The target was a Nudix hydrolase domain-containing protein from Actinomycetes.

Target sequence: MFALPEIPVSAGAILFDERGRLLVLKPTYKSGWTLPGGVMEADGETPWEACRREVAEETGIEVSTGRLACVDTRPAKKGAKLGLRFLFDCGTLSAEQVAGIRLQEYEISEHRFVSVPGALELLRPPVRRRVKKALKSDSCVYLENGRRVSGVTR

Starting minibinder sequence: GEIRTYKFSADGFEIEVEAESEKVTEDMAKEMADGLIKVLVKNGITSDSEVEVEPPEDDDELSVYVTTPDGKVYDVSVMLVNGEPKAQLFEADQ

Predicted structure:
Amino acid sequence: MFALPEIPVSAGAILFDERGRLLVLKPTYKSGWTLPGGVMEADGETPWEACRREVAEETGIEVSTGRLACVDTRPAKKGAKLGLRFLFDCGTLSAEQVAGIRLQEYEISEHRFVSVPGALELLRPPVRRRVKKALKSDSCVYLENGRRVSGVTR
Amino acid sequence: GEIRTYKFSADGFEIEVEAESEKVTEDMAKEMADGLIKVLVKNGITSDSEVEVEPPEDDDELSVYVTTPDGKVYDVSVMLVNGEPKAQLFEADQ
């Protein structure tokens, strides 16, 4: 009679080098580039915990702080389930952190630090839209499919 | 800004772009629609596919979902770079 929705959640990280370039990753299992991050596990993990875990697993980087830059959705259409996406701005990595990057080679074939305009050209469209809006605001933005929603104010 | 709907047809596709006319001119919309159709044809996507063009939020990009008759979904982006369309096609993130 009563059913709770089951909604996949993922979390991603915005990370810069000391020159202001954005970290992007090339997954082995799909085309295009993405941010560090991934799906929240169904064992009580929070979105922030998922962000930190995925960054550490994929790159070896240990992040300790981040600003929630964006909450976005993926629409329940085109055969996909509704999903939630958290995006954390984790700031600037030290040169030592960058030099120590070790990729999880089963899932990530390459990493790059790319200027923000260049990164936007590389990222998949939903991620591109999300990042573009997150970087234009100092406060958390709410999006649906990477787009601003009429009636939801800043 | 005044909202206009620009309509284009080529290779069996019919493309509608709804945009603020002060931000996206008919010529810009045409270049992006032409770029869209070219990338669809290049990738073997037939005109019996469903093409959903989302209104541009920026004046230099179209965001498009394409669903082929066999149910495959693609994310397509068409950007104008120095007036030239640059199109990218991805399988939709599932």

All structures here were modeled, and every effect on binding is a computed estimate that has not been tested by experiment.

The first mutant put asparagine in place of Val73, on the binder's fifth strand, where the valine rested against the target's Lys78. The mutation was predicted to be neutral, and the starting design remained the parent sequence. Asn73 only grazed Lys78. Binder Glu52 lost its salt bridge to that lysine while binder Glu54 gained one to target Arg129, so the changes may have offset each other.

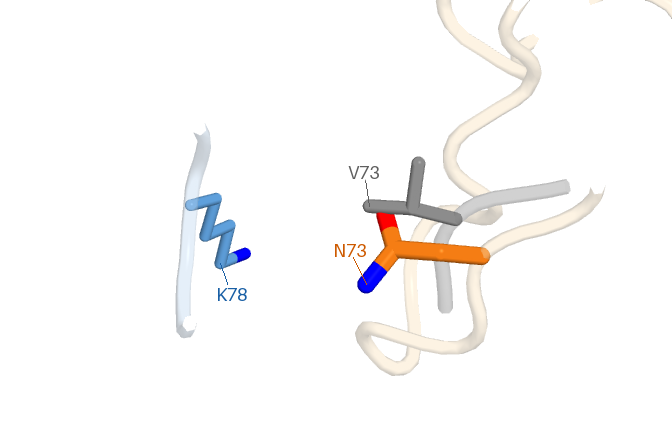
Asparagine (orange) in place of binder Val73 (gray), with the target's Lys78 in blue. These views use one predicted model apiece and draw its polar contacts as dashes; the text counts only contacts that most of the models share.

Next came glutamine in place of Asp58, a binder loop residue with no consistent target contact. Computed binding went down, and the mutation was dropped. The complex could no longer be modeled reliably. Removing a negative charge may be costly against a site rich in lysine and arginine, but the contacts did not explain the result.

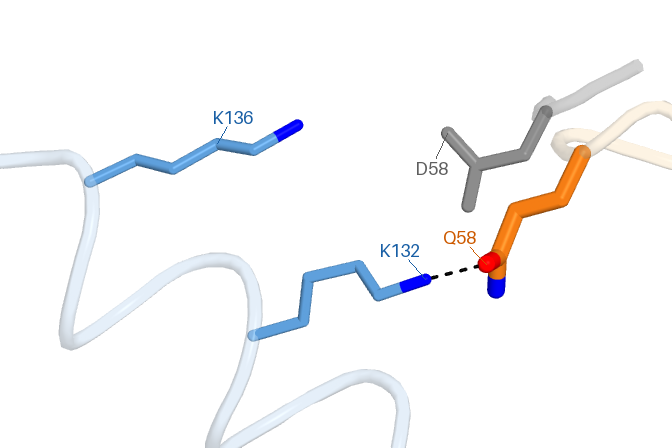
Glutamine in place of Asp58, with target Lys132 and Lys136.

Arginine in place of Phe90 altered the binder's sixth strand, where the ring lay against target Gly32, Arg124 and Pro125. This was predicted to be deleterious and was not kept. No dependable bound arrangement emerged. Losing the flat, nonpolar ring probably mattered, and a positive charge beside Arg124 could have added repulsion.

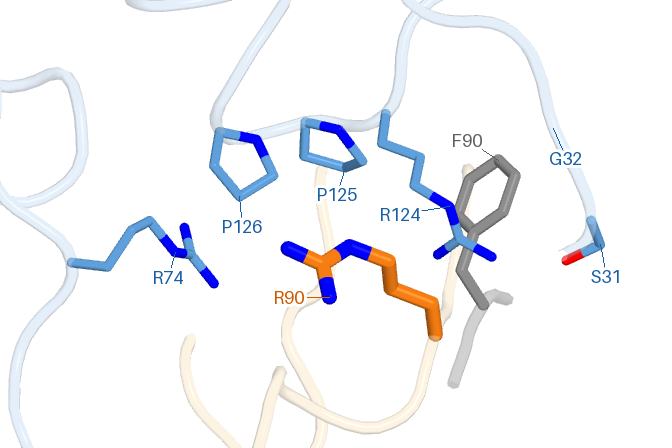
Arginine in place of Phe90, with target residues including Gly32, Arg124 and Pro125.

Glutamine in place of Val73 returned to the binder's contact with target Lys78. Computed binding hardly moved, leaving the parent sequence unchanged. Like asparagine, glutamine only brushed the lysine, and binder Glu52 again lost its bridge to it. The valine's packing seemed to contribute little.

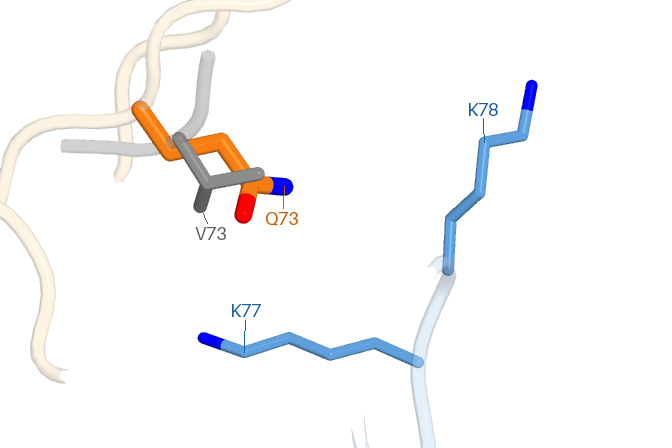
Glutamine in place of Val73, with target Lys77 and Lys78.

Asparagine in place of Phe90 set a small amide where the ring had met target Gly32, Arg124 and Pro125. Computed binding fell, so phenylalanine stayed. The binder's placement was again uncertain. Since both a charged and an uncharged replacement fared worse, lost aromatic packing was the simplest shared explanation.

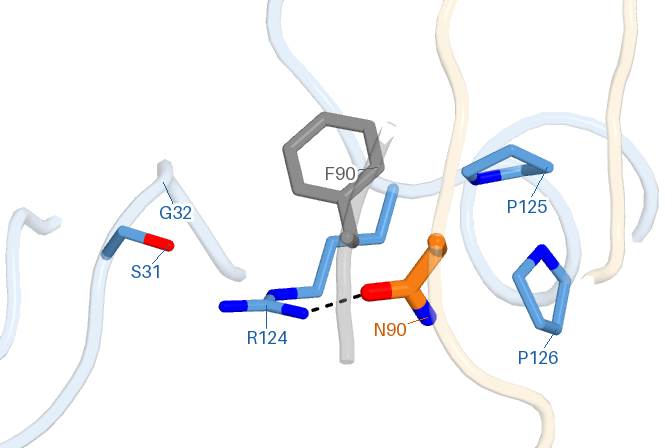
Asparagine in place of Phe90, with target Ser31, Gly32, Arg124, Pro125 and Pro126.

On the binder's fourth strand, aspartate in place of Tyr65 removed a side chain that hydrogen-bonded to target Arg74 and Asn145 and leaned on Lys77. The predicted effect was neutral, and the mutation was not adopted. Asp65 formed a salt bridge with Lys77, while target Lys78 lost contact with binder Glu52 and Val73 and met Thr67 instead. The new charge pair may have compensated for the tyrosine's interactions.

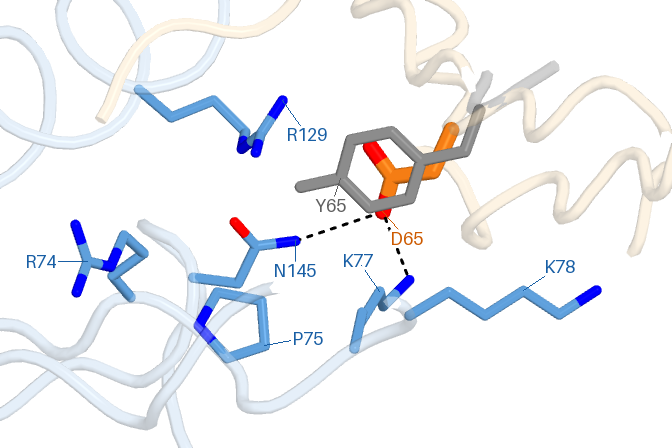
Aspartate in place of Tyr65, with target residues including Arg74, Lys77 and Asn145.

On the same strand, aspartate in place of Ser63 changed a hydrogen-bond partner of target Arg129. Computed binding stayed about level, and serine was retained. Aspartate could in principle pair with arginine, but the modeled complex was too uncertain to show this, so the apparent tolerance deserved caution.

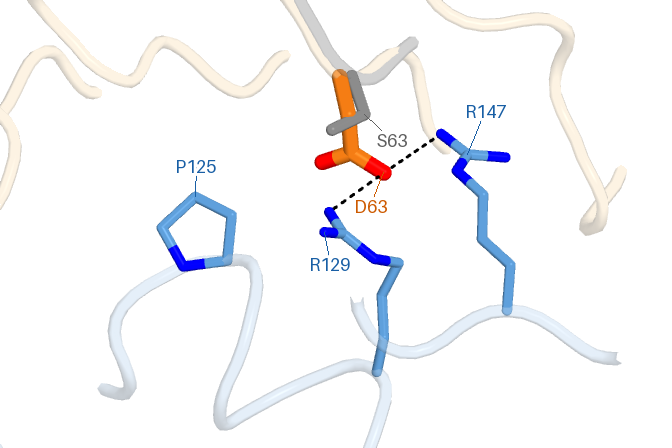
Aspartate in place of Ser63, with target Pro125, Arg129 and Arg147.

Leucine in place of Glu54 changed a binder loop residue that hydrogen-bonded to target Asn145 and formed a salt bridge with Arg147. The mutation was predicted to be beneficial, and this mutant became the parent sequence. Leu54 nestled against Arg147, while binder Glu52 and Val73 loosened from target Lys78. Arginine offers a hydrocarbon stem and a flat face as well as a charge, and covering that surface may have been worth more than polar bonds that compete with water.

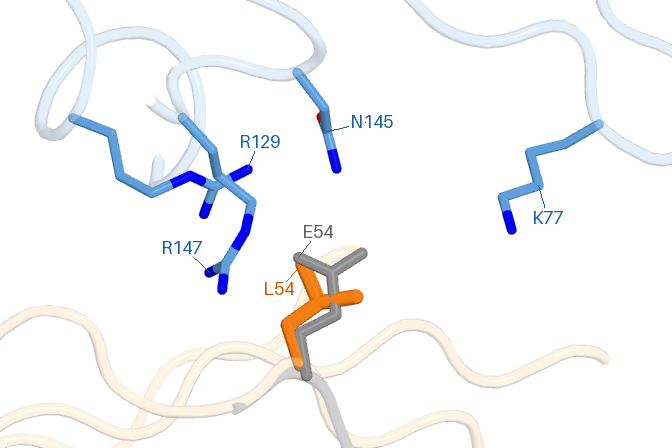
Leucine in place of Glu54, with target Lys77, Arg129, Asn145 and Arg147.

Phenylalanine in place of Tyr65 removed the hydroxyl from a binder residue that now lay against target Pro75, Lys77 and Asn145 and hydrogen-bonded to the last. This was predicted to be neutral and was not carried forward. The ring kept its packing partners without the hydrogen bond, suggesting that the hydroxyl was dispensable. Elsewhere, the salt bridge to target Lys132 passed from binder Asp58 to Asp59.

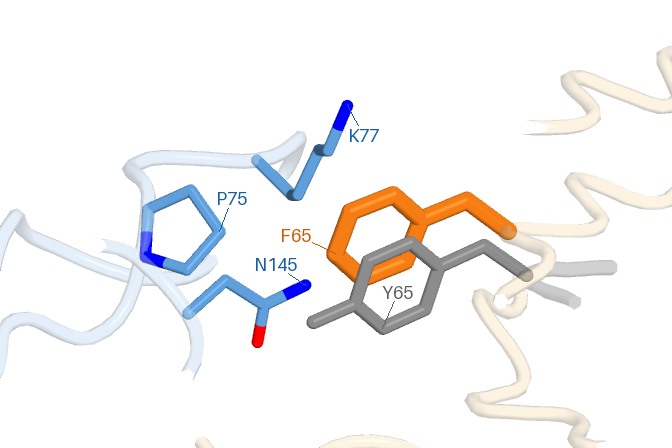
Phenylalanine in place of Tyr65, with target Pro75, Lys77 and Asn145.

In the binder's C-terminal tail, glutamine in place of Asp93 removed the charge that paired with target Lys30. Computed binding went down, and the mutant was set aside. Its position on the target could not be established. The missing salt bridge was one candidate cause, but this mutant alone could not separate the loss of aspartate from the introduction of glutamine.

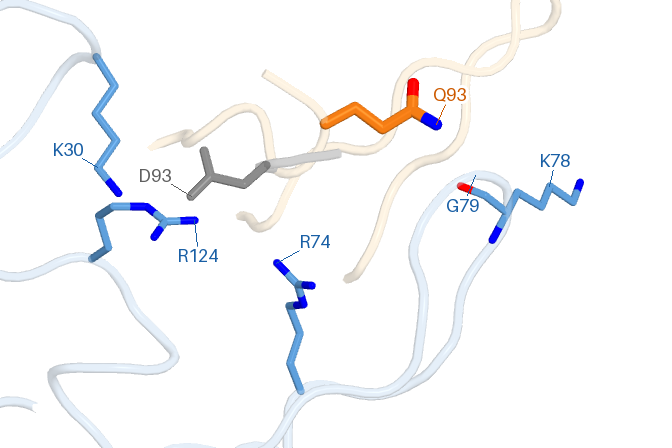
Glutamine in place of Asp93, overlaid on the parent's pose, with target residues including Lys30, Arg74 and Arg124.

Glutamate in place of Pro55 altered a binder loop residue whose backbone hydrogen-bonded to target Arg147. The mutation was predicted to be strongly deleterious, and proline stayed. No trustworthy complex was obtained. Although glutamate's charge would seem to suit an arginine, proline restricts the backbone, and that stiffness may have held the loop in shape for the contact.

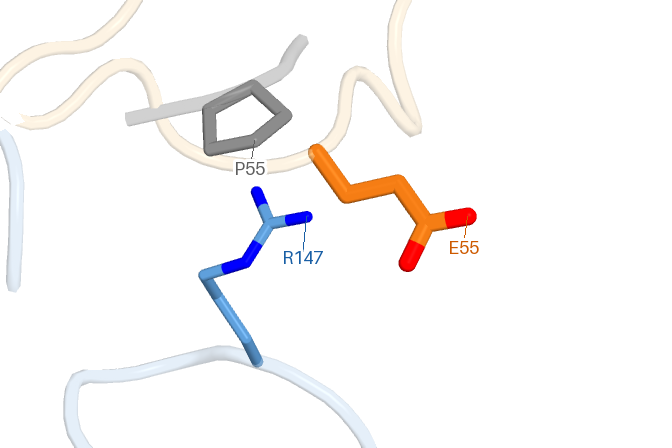
Glutamate in place of Pro55, with target Arg147.

Alanine in place of Asp93 again took away the tail's salt bridge to target Lys30. Computed binding was essentially unchanged, and the parent sequence kept aspartate. The Ala93 backbone hydrogen-bonded to target Arg74, and binder Val73 settled back against target Lys78. The Lys30 bridge therefore appeared replaceable: perhaps the small alanine allowed a compensating arrangement that glutamine did not.

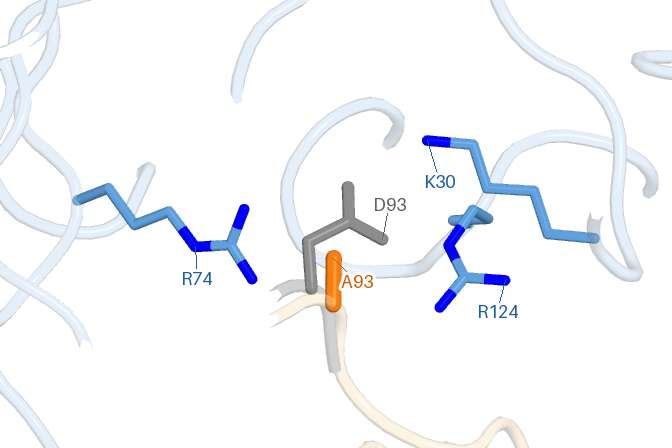
Alanine in place of Asp93, with target Lys30, Arg74 and Arg124.

Lysine in place of Met28 changed a position in the binder's first helix that had no lasting contact with the target. Computed binding went up, and Lys28 joined Leu54 in the parent sequence. The lysine made no stable target contact either. Elsewhere, binder Asp60 gained a salt bridge to target Lys132, binder Val81 met target Glu121, and binder Tyr65 left target Pro75. The benefit was presumably indirect, and the contacts did not reveal its cause.

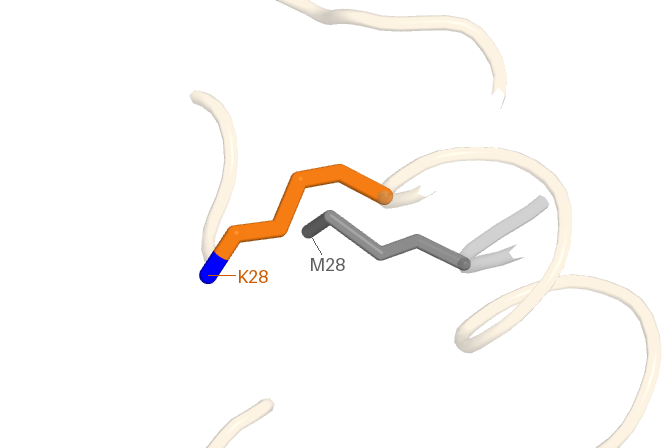
Lysine in place of Met28, with no target residue near enough to draw.

Asparagine in place of Val73 was then tried in this new background, where the valine only skimmed target Lys78. It was predicted to be beneficial and entered the parent sequence. Asn73 hydrogen-bonded to the Lys78 backbone, which a valine side chain cannot do. Binder Glu50 gained a salt bridge to target Lys77, and binder Leu54 and Pro55 gained packing against target Arg129 and Arg147, respectively. Links from binder Glu57, Asp60 and Ser63 to target Arg148, Lys132 and Arg129, in that order, were lost. Because the same mutation had been neutral in the starting design, its value apparently depended on Leu54, Lys28 or both.

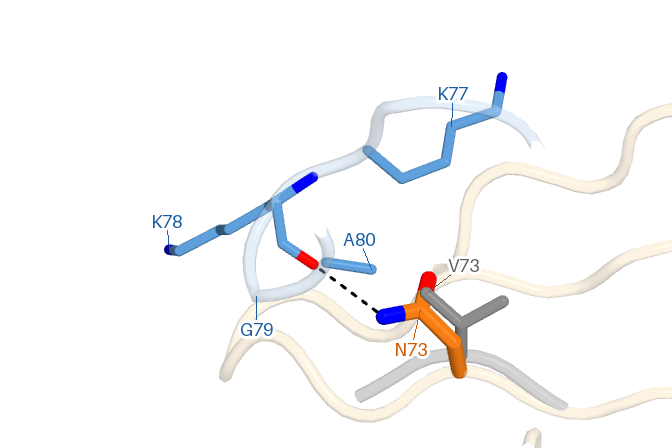
Asparagine in place of Val73, with the old binder overlaid on the new pose beside target Lys77, Lys78, Gly79 and Ala80.

On the binder's third strand, lysine in place of Glu50 reversed the charge that now paired with target Lys77. Computed binding dropped sharply, and the mutation was rejected. Lys50 sat close to Lys77, probably turning attraction into repulsion, and binder Leu54 came away from target Arg129. New contacts from binder Asp75 to target Pro125 and from binder Gln88 to the backbone of target Glu121 evidently did not compensate.

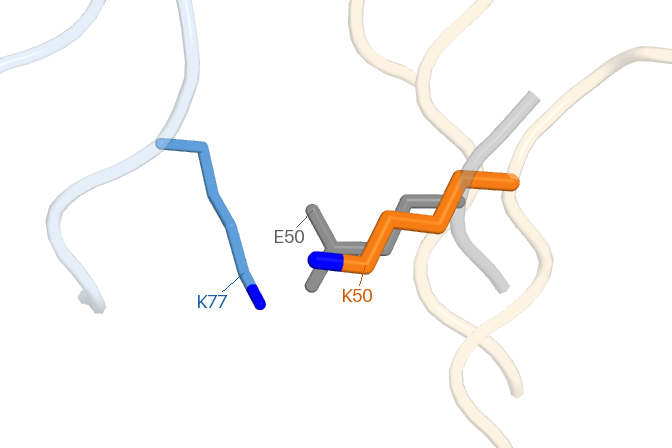
Lysine in place of Glu50, with target Lys77.

Proline in place of Glu50 removed the same partner of target Lys77 without adding a positive charge. It was predicted to be strongly deleterious, so glutamate remained. Pro50 had no persistent target contact, although binder Asp75 and Gln88 made the same gains as in the lysine mutant. The lost salt bridge was the likely common cause, and proline, lacking a backbone amide hydrogen, may also have disturbed the strand.

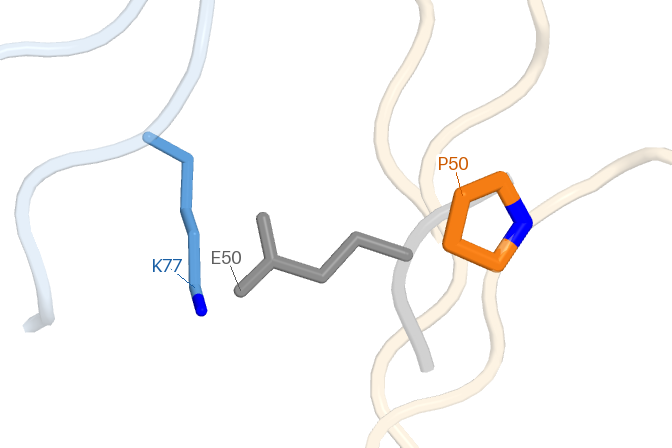
Proline in place of Glu50, with target Lys77.

Tryptophan in place of Glu57 changed a binder loop residue that formed salt bridges with target Lys133 and Arg147 and lay along that arginine. Computed binding went down, and the parent sequence stood. Trp57 found no regular partner, and the backbone hydrogen bond from binder Pro55 to Arg147 disappeared. Binder Asp58 paired with target Arg148 and binder Asp59 touched target Lys132, but these seemed poor substitutes for an acid linking two basic side chains.

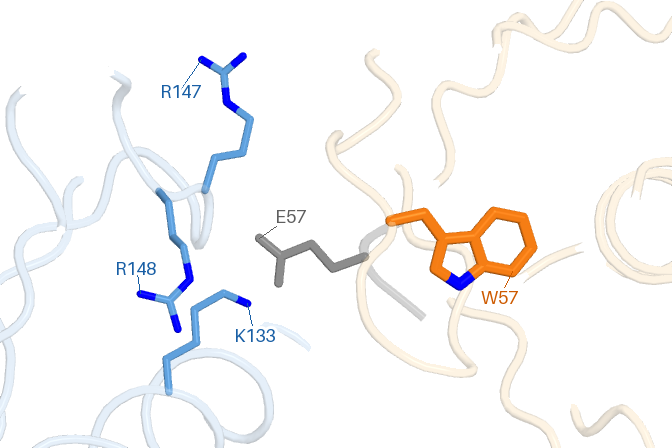
Tryptophan in place of Glu57, with target Lys133, Arg147 and Arg148.

The best design overall carried lysine in place of Met28, leucine in place of Glu54 and asparagine in place of Val73. Its computed binding was far better than that of the starting design, and its interface was modeled with confidence.

Final sequence: GEIRTYKFSADGFEIEVEAESEKVTEDKAKEMADGLIKVLVKNGITSDSEVEVLPPEDDDELSVYVTTPDGKNYDVSVMLVNGEPKAQLFEADQ

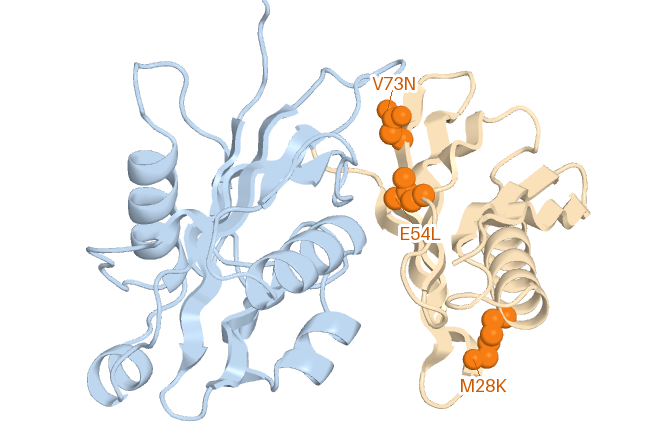
The whole final complex, with the target in pale blue, the binder in pale orange and the side chains that differ from the start as orange spheres.

Against this lysine- and arginine-rich site, the predictions favored an acidic binder face with well-placed nonpolar side chains. The best-supported acids were binder Glu50, facing target Lys77, and binder Glu57, facing target Lys133 and Arg147. Binder Asp58, which paired with target Lys132 in the final model, was also preferred to glutamine. Binder Glu61 and Asp75 bridged to target Arg128 and Arg74, respectively, but were never varied.

Beyond charge, the predictions favored an aromatic ring at binder position 90 against target Gly32, Arg124 and Pro125, leucine at 54 against a target arginine, and proline at 55 beside target Arg147. They also favored lysine at 28, for unclear reasons, and, once Leu54 and Lys28 were present, asparagine at 73 reaching the backbone of target Lys78. Binder position 65 tolerated phenylalanine or aspartate, and position 93 tolerated alanine but not glutamine. The main changes the predictions advised against were polar replacements for the binder's Phe90, a bulky aromatic in place of Glu57 and, above all, giving up Pro55 or the acid at position 50.